# A nanobody against a DUF3630 family protein

The target is a DUF3630 family protein from Pseudomonadota.

Target sequence: MAKTYLFLKPSELPLSASDLSAESVSPIGAEEVATCLKQALPSLAWSSPTEASGETENGWVEFSQPGEGSTRSLALRCSLRSDYSSLVQSLCDRFGWVAFDQTPMMFQPHRIPTAV

Starting nanobody, numbered sequentially along the chain: DVQLQASGGGSVQAGGSLRLSCVASQNTFDFIRMGWYRQVPGSQRERVALIIADLVFAAGSVEGRFTISRDNAKNSIYLQMNNLKPEDSAVYYCRAYNFQPYWGQGTQVTVSS

Predicted complex (target, then binder):
Amino acid sequence: MAKTYLFLKPSELPLSASDLSAESVSPIGAEEVATCLKQALPSLAWSSPTEASGETENGWVEFSQPGEGSTRSLALRCSLRSDYSSLVQSLCDRFGWVAFDQTPMMFQPHRIPTAV
Amino acid sequence: DVQLQASGGGSVQAGGSLRLSCVASQNTFDFIRMGWYRQVPGSQRERVALIIADLVFAAGSVEGRFTISRDNAKNSIYLQMNNLKPEDSAVYYCRAYNFQPYWGQGTQVTVSS
């Protein structure tokens, strides 16, 4: 079993959960994701332009984007047995992404996660 | 203006299943956030299930029993309700966001013991 986080690229920050619409998020292109993840997590192994996996100090991670090319989201699948919230927060802080876990809580750059 | 049409309610015995449907008047691909809520008379509406882009959530009281899904080809979301209990009896509403919240009209679910 695995935990899933979903990253979105907001058009403006801070983002309210009530403001989630097609206009409040921007596509996250595969080239952008790859550039960002290679900077932050250079040890990931890339099995395709949109799929990468590897060990981090938080544990094993699997990143993917559905479909080919641009998409609205980046998925992180990870172990239920480890706490990945610091990794998720650091990616949000660094790249200006928001993220959701399955409870759901919303992570935003430089802000404490809030309930959705 | 967006319209949401909920259907699929009815009466079932405990342990039974129902599938609720909600059809939107515009492409559901354009909604990032959609969900199902329920209301018992005298109480506030409570969130039962939520979809955010590709991620789905269910309230703890229905986790493992209820599943939300989306079919953009049919401009619809669904709530599959399994192992129904009398406490699940309520009016169920679908909700969508596109710059503002939109609510469907309710569909009654009644679970008898």

All structures and binding outcomes here are computational estimates, and none has been measured.

## CDR2 and its neighbours

With Leu50Tyr, Ala53Ile and Leu55Trp, predicted binding came out weaker than for the starting nanobody, which was the first incumbent. All three mutations added bulk to the binder's CDR2. Neither the start nor the mutant settled into a reliable position on the target, so there were no contacts to explain the difference.

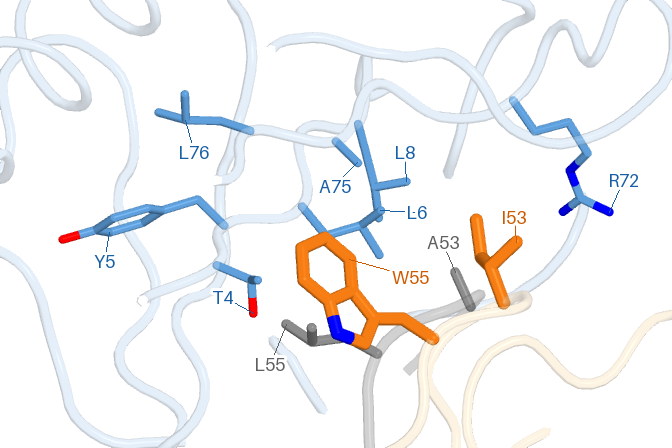
Leu55Trp and Ala53Ile near target Leu6, Leu8 and Arg72, with old side chains in gray, new ones in orange and target residues in blue. Throughout, dashed lines are the polar contacts of just the one model drawn; the text goes by what most predictions agree on, which may be fewer bonds.

The predicted binding outcome for Leu55Arg, set against the incumbent, was a loss. The mutation replaced a hydrophobic CDR2 side chain with a long, positively charged one. The placement of the nanobody remained uncertain, and the result could not be traced to any target residue.

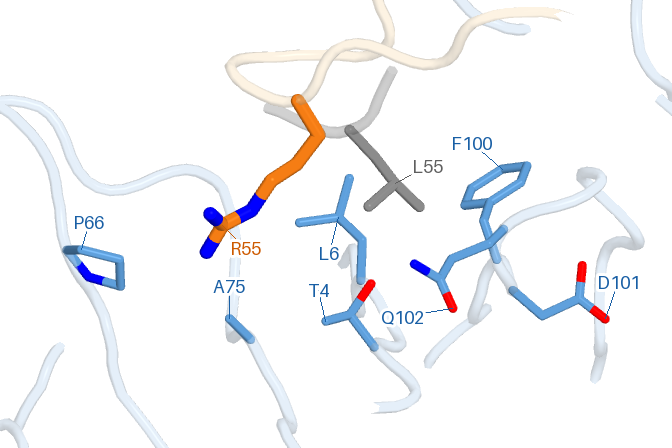
Leu55Arg with target Thr4, Leu6, Phe100 and Gln102.

In silico, Arg33Asn, Leu50Tyr and Asn98Leu together were expected to lower affinity for the target. This mutant removed a charge from CDR1, added an aromatic ring to CDR2 and made CDR3 more hydrophobic. It gave no trustworthy model of the complex, and the three effects could not be separated.

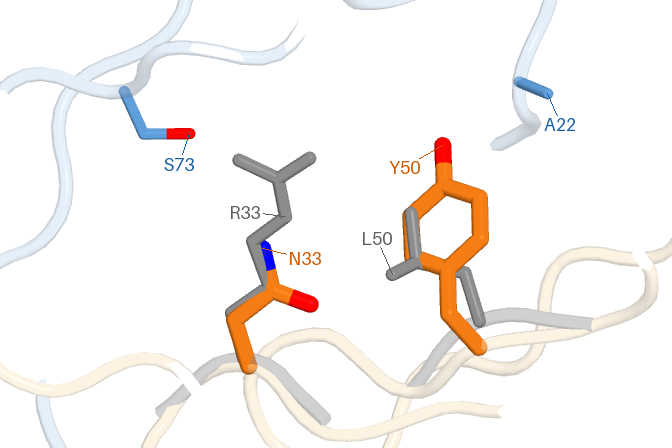
Arg33Asn and Leu50Tyr with target Ala22 and Ser73, the old binder laid onto the new pose.

With Asp54Lys, modelled binding was weaker than for the incumbent. The mutation reversed a charge in CDR2, but with the binding geometry still unresolved, no particular repulsion could be blamed.

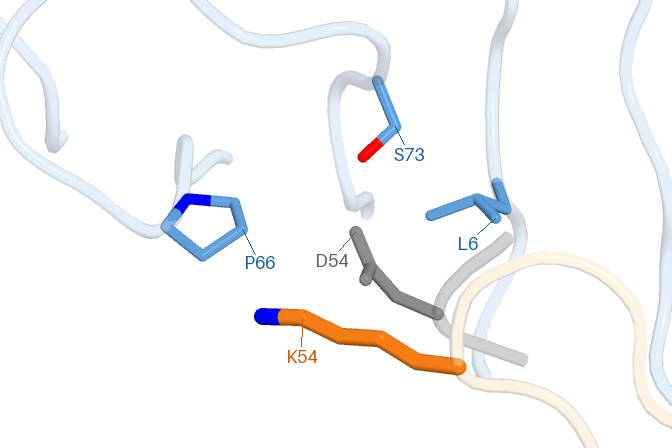
Asp54Lys with target Leu6, Pro66 and Ser73.

For Leu55Ile, the computed outcome relative to the incumbent was a loss. Isoleucine kept leucine's size and hydrophobicity while moving the branch point next to the backbone. No dependable contacts emerged to account for the result, and the starting sequence stayed in place.

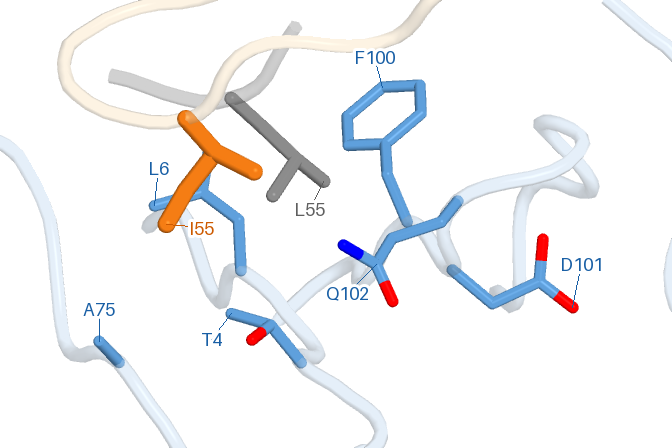
Leu55Ile with target Thr4, Leu6, Phe100 and Gln102.

In silico, the combination of Asp54Glu, Tyr97Trp and Phe99Lys was expected to raise affinity greatly. The nanobody now took up a well-defined position. In CDR2, Glu54 rested against target Pro66 and hydrogen-bonded to Ser73. In CDR3, Lys99 lay along target Glu23 and formed a salt bridge with it, while Trp97 only grazed Ser18 and Leu20.

A longer acid in one loop and a complementary charge in another may have anchored the binder at separate points, although no single mutation could be credited from this mutant. All three were carried forward in the new incumbent.

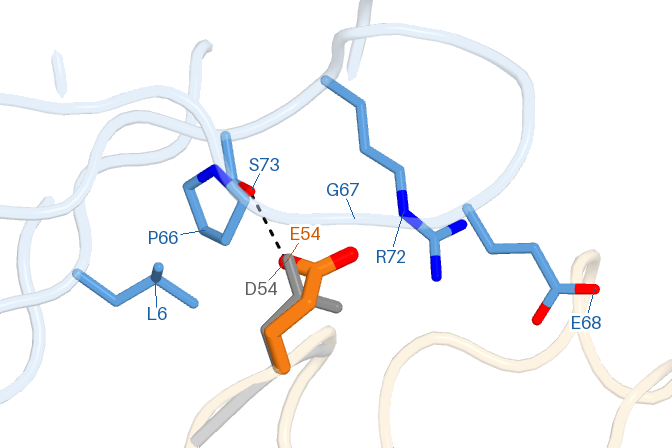
Asp54Glu with target Pro66, Arg72 and Ser73.

## CDR1 and CDR3

With Arg33Leu, predicted binding came out stronger than for the incumbent. In CDR1, Arg33 had hydrogen-bonded to the backbone of target Ala17 and leaned on Leu20. Leucine instead fitted against the helical residues Ala17 and Ser18. Elsewhere, binder Ile52 gained contact with target Pro104 and Val116, while binder Ile32 lost touch with Ala22.

A compact nonpolar side chain probably suited these small helix residues better than a long charged one, which is costly to remove from water. Leu33 was kept.

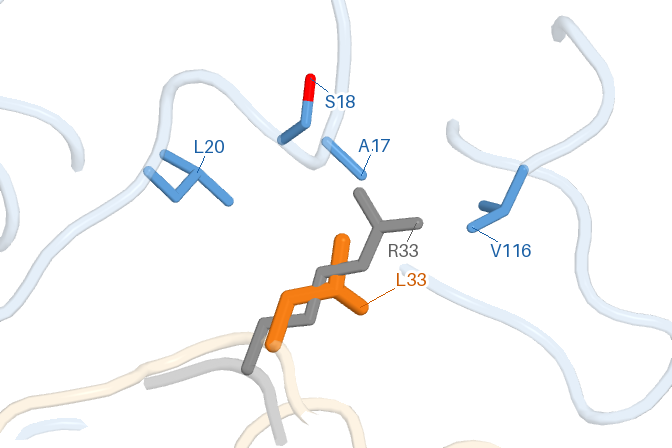
Arg33Leu with target Ala17, Ser18, Leu20 and Val116.

The predicted outcome for Trp97Gly, compared with the new incumbent, was a large loss. Trp97 had by then settled against target Ser18, whereas glycine only brushed Ser18 and Leu20. The salt bridge between binder Lys99 and target Glu23 also disappeared. Tryptophan's own footprint was small, so it may have mattered partly by shaping CDR3, and the flexibility of glycine could have let Lys99 drift from its partner.

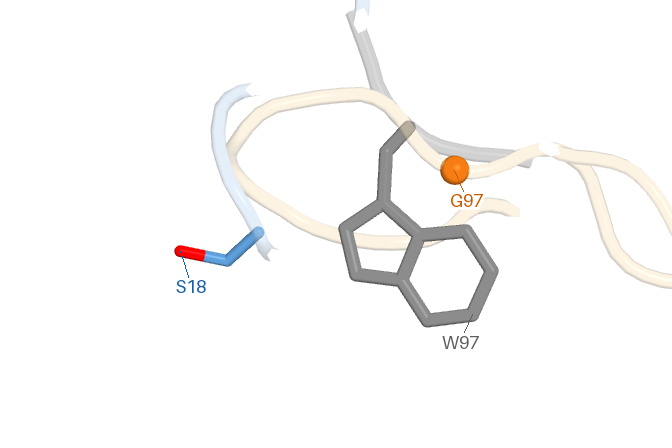
Trp97Gly with target Ser18.

## CDR1 and CDR2

In silico, Glu54Gln was expected to lower affinity. In the incumbent, Glu54 touched target Pro66, hydrogen-bonded to Ser73 and formed a salt bridge with Arg72. Glutamine preserved the first two interactions and added contact with Leu6, but could not form the salt bridge. Binder Ile52 also came away from target Pro104 and Val116.

An unfavorable approach between the binder's framework Arg70 and target Arg72 was relieved, evidently not enough to compensate. Since glutamine and glutamate are nearly the same shape, the negative charge was the likely advantage.

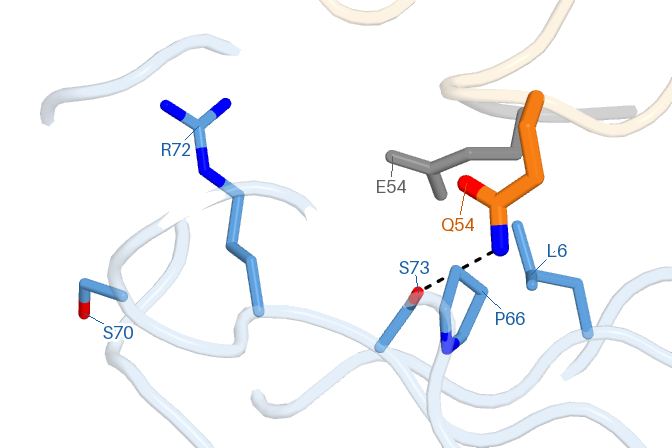
Glu54Gln with target Leu6, Pro66, Arg72 and Ser73.

With Phe29Leu, Ile32Pro and Ala53Leu, computed binding was weaker than for the incumbent. Phe29 had lain against target Arg72 and made a backbone hydrogen bond to it, but leucine only skimmed Arg72 and Ala22. Pro32 retained Ile32's contacts with target Leu20 and Ser21 and gave up Val25 and Arg72. At binder position 53, contact shifted from target Leu8 to Leu6.

Binder Asp30 lost its backbone hydrogen bond with target Ala22, and binder Ile52 left Pro104 and Val116, although binder Val56 gained a backbone hydrogen bond to Gln102. The loosening of CDR1 was a plausible cause, but no one mutation could be singled out.

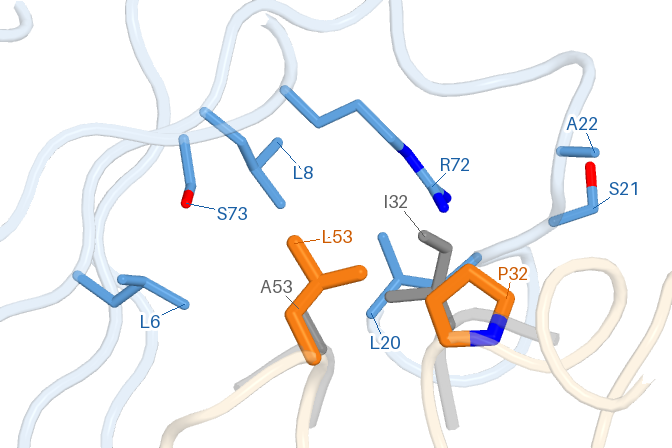
Ile32Pro and Ala53Leu with target Leu6, Leu8, Leu20, Ser21 and Arg72.

For Leu33Tyr, the predicted outcome against the incumbent was a large loss. Leucine's contacts with target Ala17 and Ser18 gave way to tyrosine contacts with Leu20 and Val116. The ring was probably too large for the spot beside the helix. Both arginine and tyrosine at this position had pressed on Leu20 and fared worse than leucine, which suggested that a close fit to Ala17 and Ser18 was worth more.

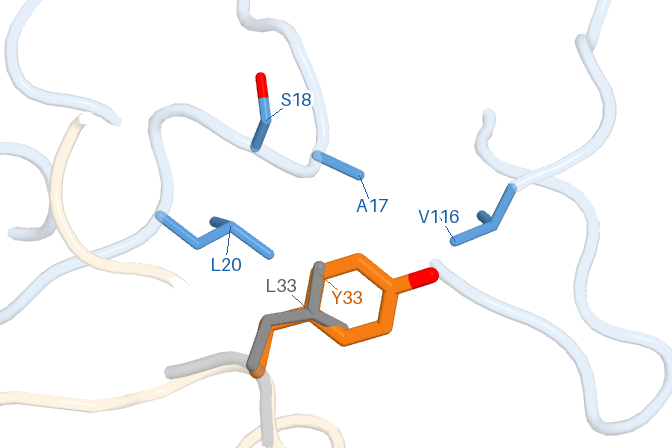
Leu33Tyr with target Ala17, Ser18, Leu20 and Val116.

In silico, Ile52Leu was expected to lower affinity sharply. This CDR2 isoleucine had contacted target Phe100, Pro104 and Val116. Leucine kept Phe100 and exchanged the other two for Leu20, and binder Arg70 moved away from the like charge of target Arg72. Those changes hardly accounted for so large a drop. Because the two side chains are isomers, shape was the likely issue, with isoleucine's branch near the backbone perhaps steadying the loop.

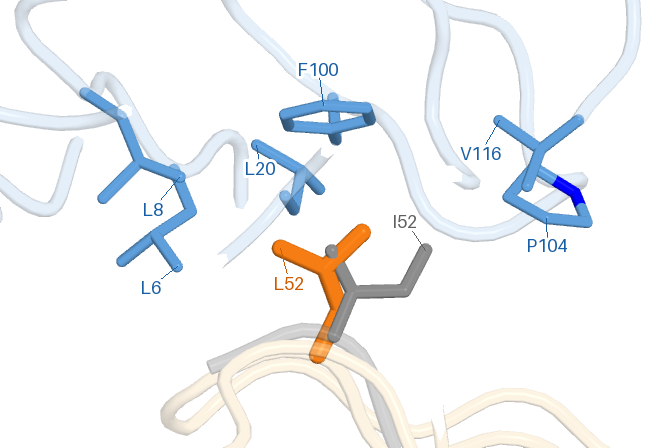
Ile52Leu with target Leu20, Phe100, Pro104 and Val116.

With Phe29Gln, Asp30Glu and Leu50Asn, predicted binding came out far weaker than for the incumbent. Gln29 lost both the packing and the backbone hydrogen bond that phenylalanine had made with target Arg72, leaving a faint contact with Ala22. Glu30 kept the backbone hydrogen bond to target Ala22 and added packing there. Position 50 stayed marginal: leucine had grazed target Pro104 and Val116, and asparagine grazed only Pro104.

The rest of the interface shifted too. Binder Arg47 gained a hydrogen bond to the backbone of target Thr103 and contact with Pro104, and binder Phe57 moved from Pro104 to Gln102. Binder Ile52 parted from Val116, as did binder Leu55 from Phe100. Losing the ring beside Arg72 may have contributed, but its share was not isolated.

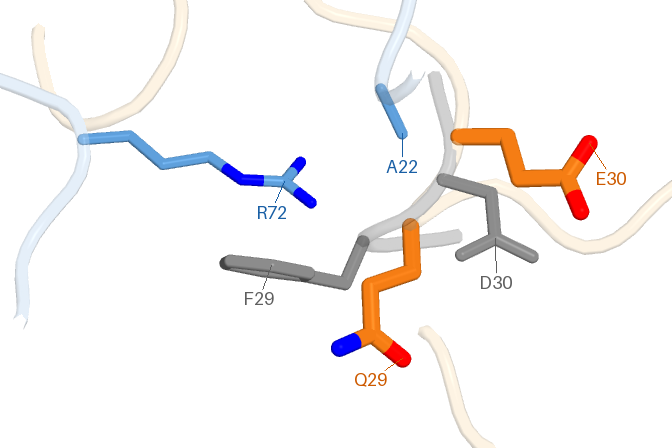
Asp30Glu and Phe29Gln with target Ala22 and Arg72.

## CDR2 and the surrounding contacts

The predicted binding outcome for Phe57Val, with the incumbent as the comparison, was a gain. In CDR2, Phe57 had sat against target Thr103 and Pro104, whereas valine sat against Gln102 and Pro104. The neighbouring binder residue Val56 gained a backbone hydrogen bond to Gln102, and binder Phe29 picked up contact with target Ser70, while binder Ile52 lost Pro104.

The smaller side chain probably let the CDR2 backbone approach this target loop closely enough to hydrogen-bond. Val57 was carried forward.

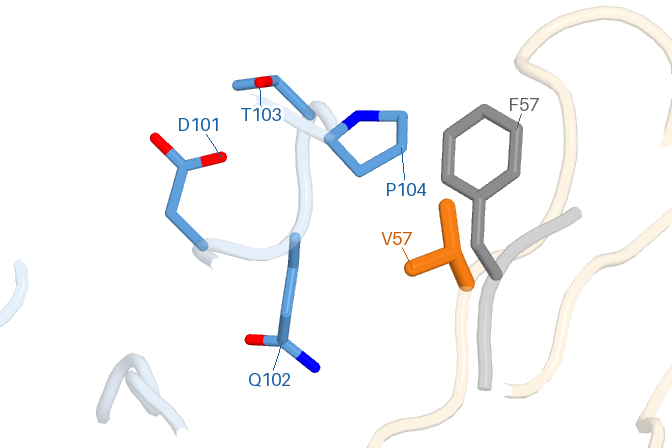
Phe57Val with target Gln102, Thr103 and Pro104.

In silico, Leu55Val was expected to lower affinity greatly. Leu55 had spanned the target's strand residues Thr4, Leu6 and Phe100 and the adjoining loop residues Asp101 and Gln102. Valine reached only Leu6. The hydrogen bond from binder Val56 to Gln102 and the contact of binder Phe29 with Ser70 were also lost.

The salt bridge between binder Glu54 and target Arg72, absent from this incumbent, returned without rescuing the mutant. The site appeared to need leucine's particular reach and shape, consistent with the earlier losses for isoleucine and arginine, although those mutants had lacked reliable structures.

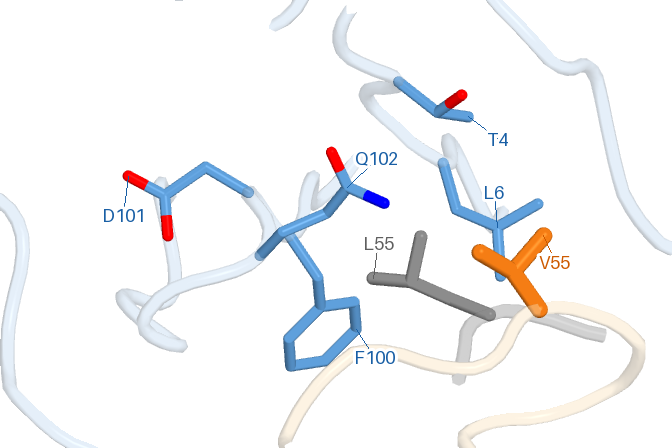
Leu55Val with target Thr4, Leu6, Phe100, Asp101 and Gln102.

With Leu50Met, modelled binding was about equal to that of the incumbent. Leucine had lightly touched target Pro104 and Val116, and methionine lightly touched Val116 alone. Binder Ile52 regained Pro104, binder Ala53 met Leu8 and binder Glu54 paired with Arg72, all with no net benefit. This peripheral position seemed to tolerate a similarly sized hydrophobic residue, and Leu50 was retained.

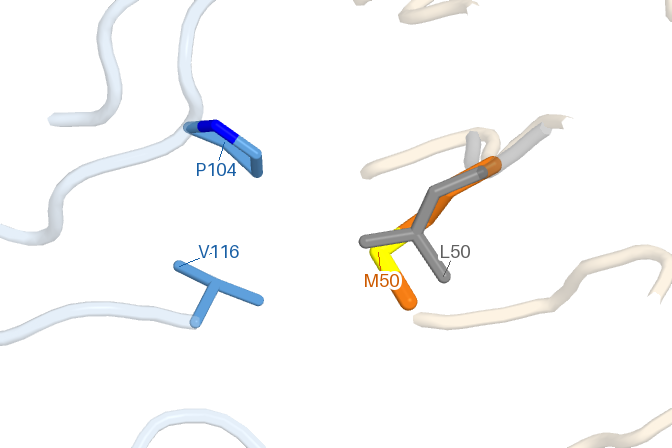
Leu50Met with target Pro104 and Val116.

For Phe29Ser, Glu54Asp and Trp97Gly together, the computed outcome against the incumbent was a large loss. Ser29 made no lasting contact where phenylalanine had engaged target Ser70 and Arg72. The shorter Asp54 kept the hydrogen bond to target Ser73 but no longer lay against Pro66, and Gly97 lost hold of Ser18.

Binder Ile32 left target Arg72, and binder Leu33 slid from Ala17 toward Leu20. New contacts from binder Arg47 to target Thr103 and Pro104 did not compensate, nor did separating binder Arg70 from target Arg72. Trp97Gly had already been very costly alone, so the parts played by the other two mutations remained uncertain.

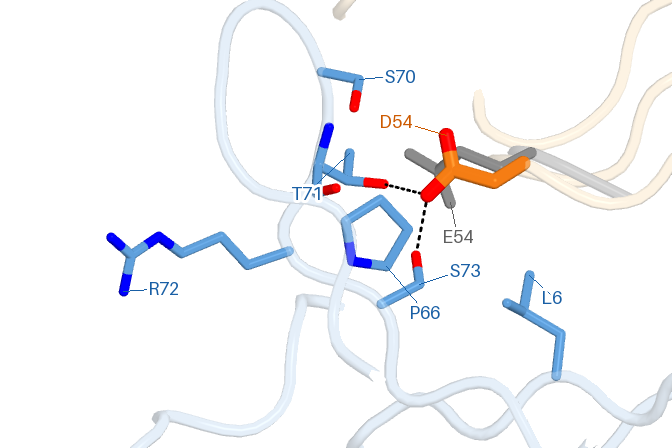
Glu54Asp with target Pro66, Arg72 and Ser73.

## The interface as a whole

The best design carried Arg33Leu, Asp54Glu, Phe57Val, Tyr97Trp and Phe99Lys. It had a confidently modelled interface and was predicted to bind far better than the start.

Final sequence: DVQLQASGGGSVQAGGSLRLSCVASQNTFDFILMGWYRQVPGSQRERVALIIAELVVAAGSVEGRFTISRDNAKNSIYLQMNNLKPEDSAVYYCRAWNKQPYWGQGTQVTVSS

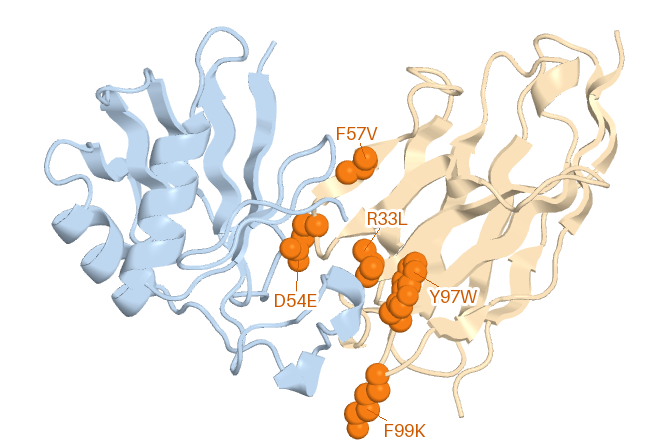
The whole final complex, with the target in pale blue, the binder in pale orange and the side chains that differ from the start as orange spheres.

On the target's strands, the predictions favored precisely shaped aliphatic side chains: binder Leu55 across Thr4, Leu6 and Phe100, and binder Ile52 on Phe100. Beside them, a small residue at position 57 suited target Gln102 and Pro104 and was accompanied by a backbone hydrogen bond from binder Val56. Along the target's helices, they favored a compact hydrophobe at binder position 33 against Ala17 and Ser18, tryptophan at 97 beside Ser18, and lysine at 99 opposite Glu23, though the lysine was never tested alone.

Around target Pro66, Arg72 and Ser73, the predictions favored glutamate at binder position 54, even though its salt bridge came and went. The best design also kept binder Phe29 on Arg72, the Asp30 backbone bonded to Ala22, and Ile32 across Leu20, Ser21, Val25 and Arg72, with support only from combined mutants. In the framework, Arg47 hydrogen-bonded to the backbone of target Val116, and Arg70 remained near the like charge of target Arg72.

The changes to avoid, on these predictions, were a ring or arginine at binder position 33, glycine at 97, phenylalanine at 57, removal of the negative charge at 54, and seemingly conservative swaps at 52 and 55, where matching hydrophobicity did not make up for a different shape.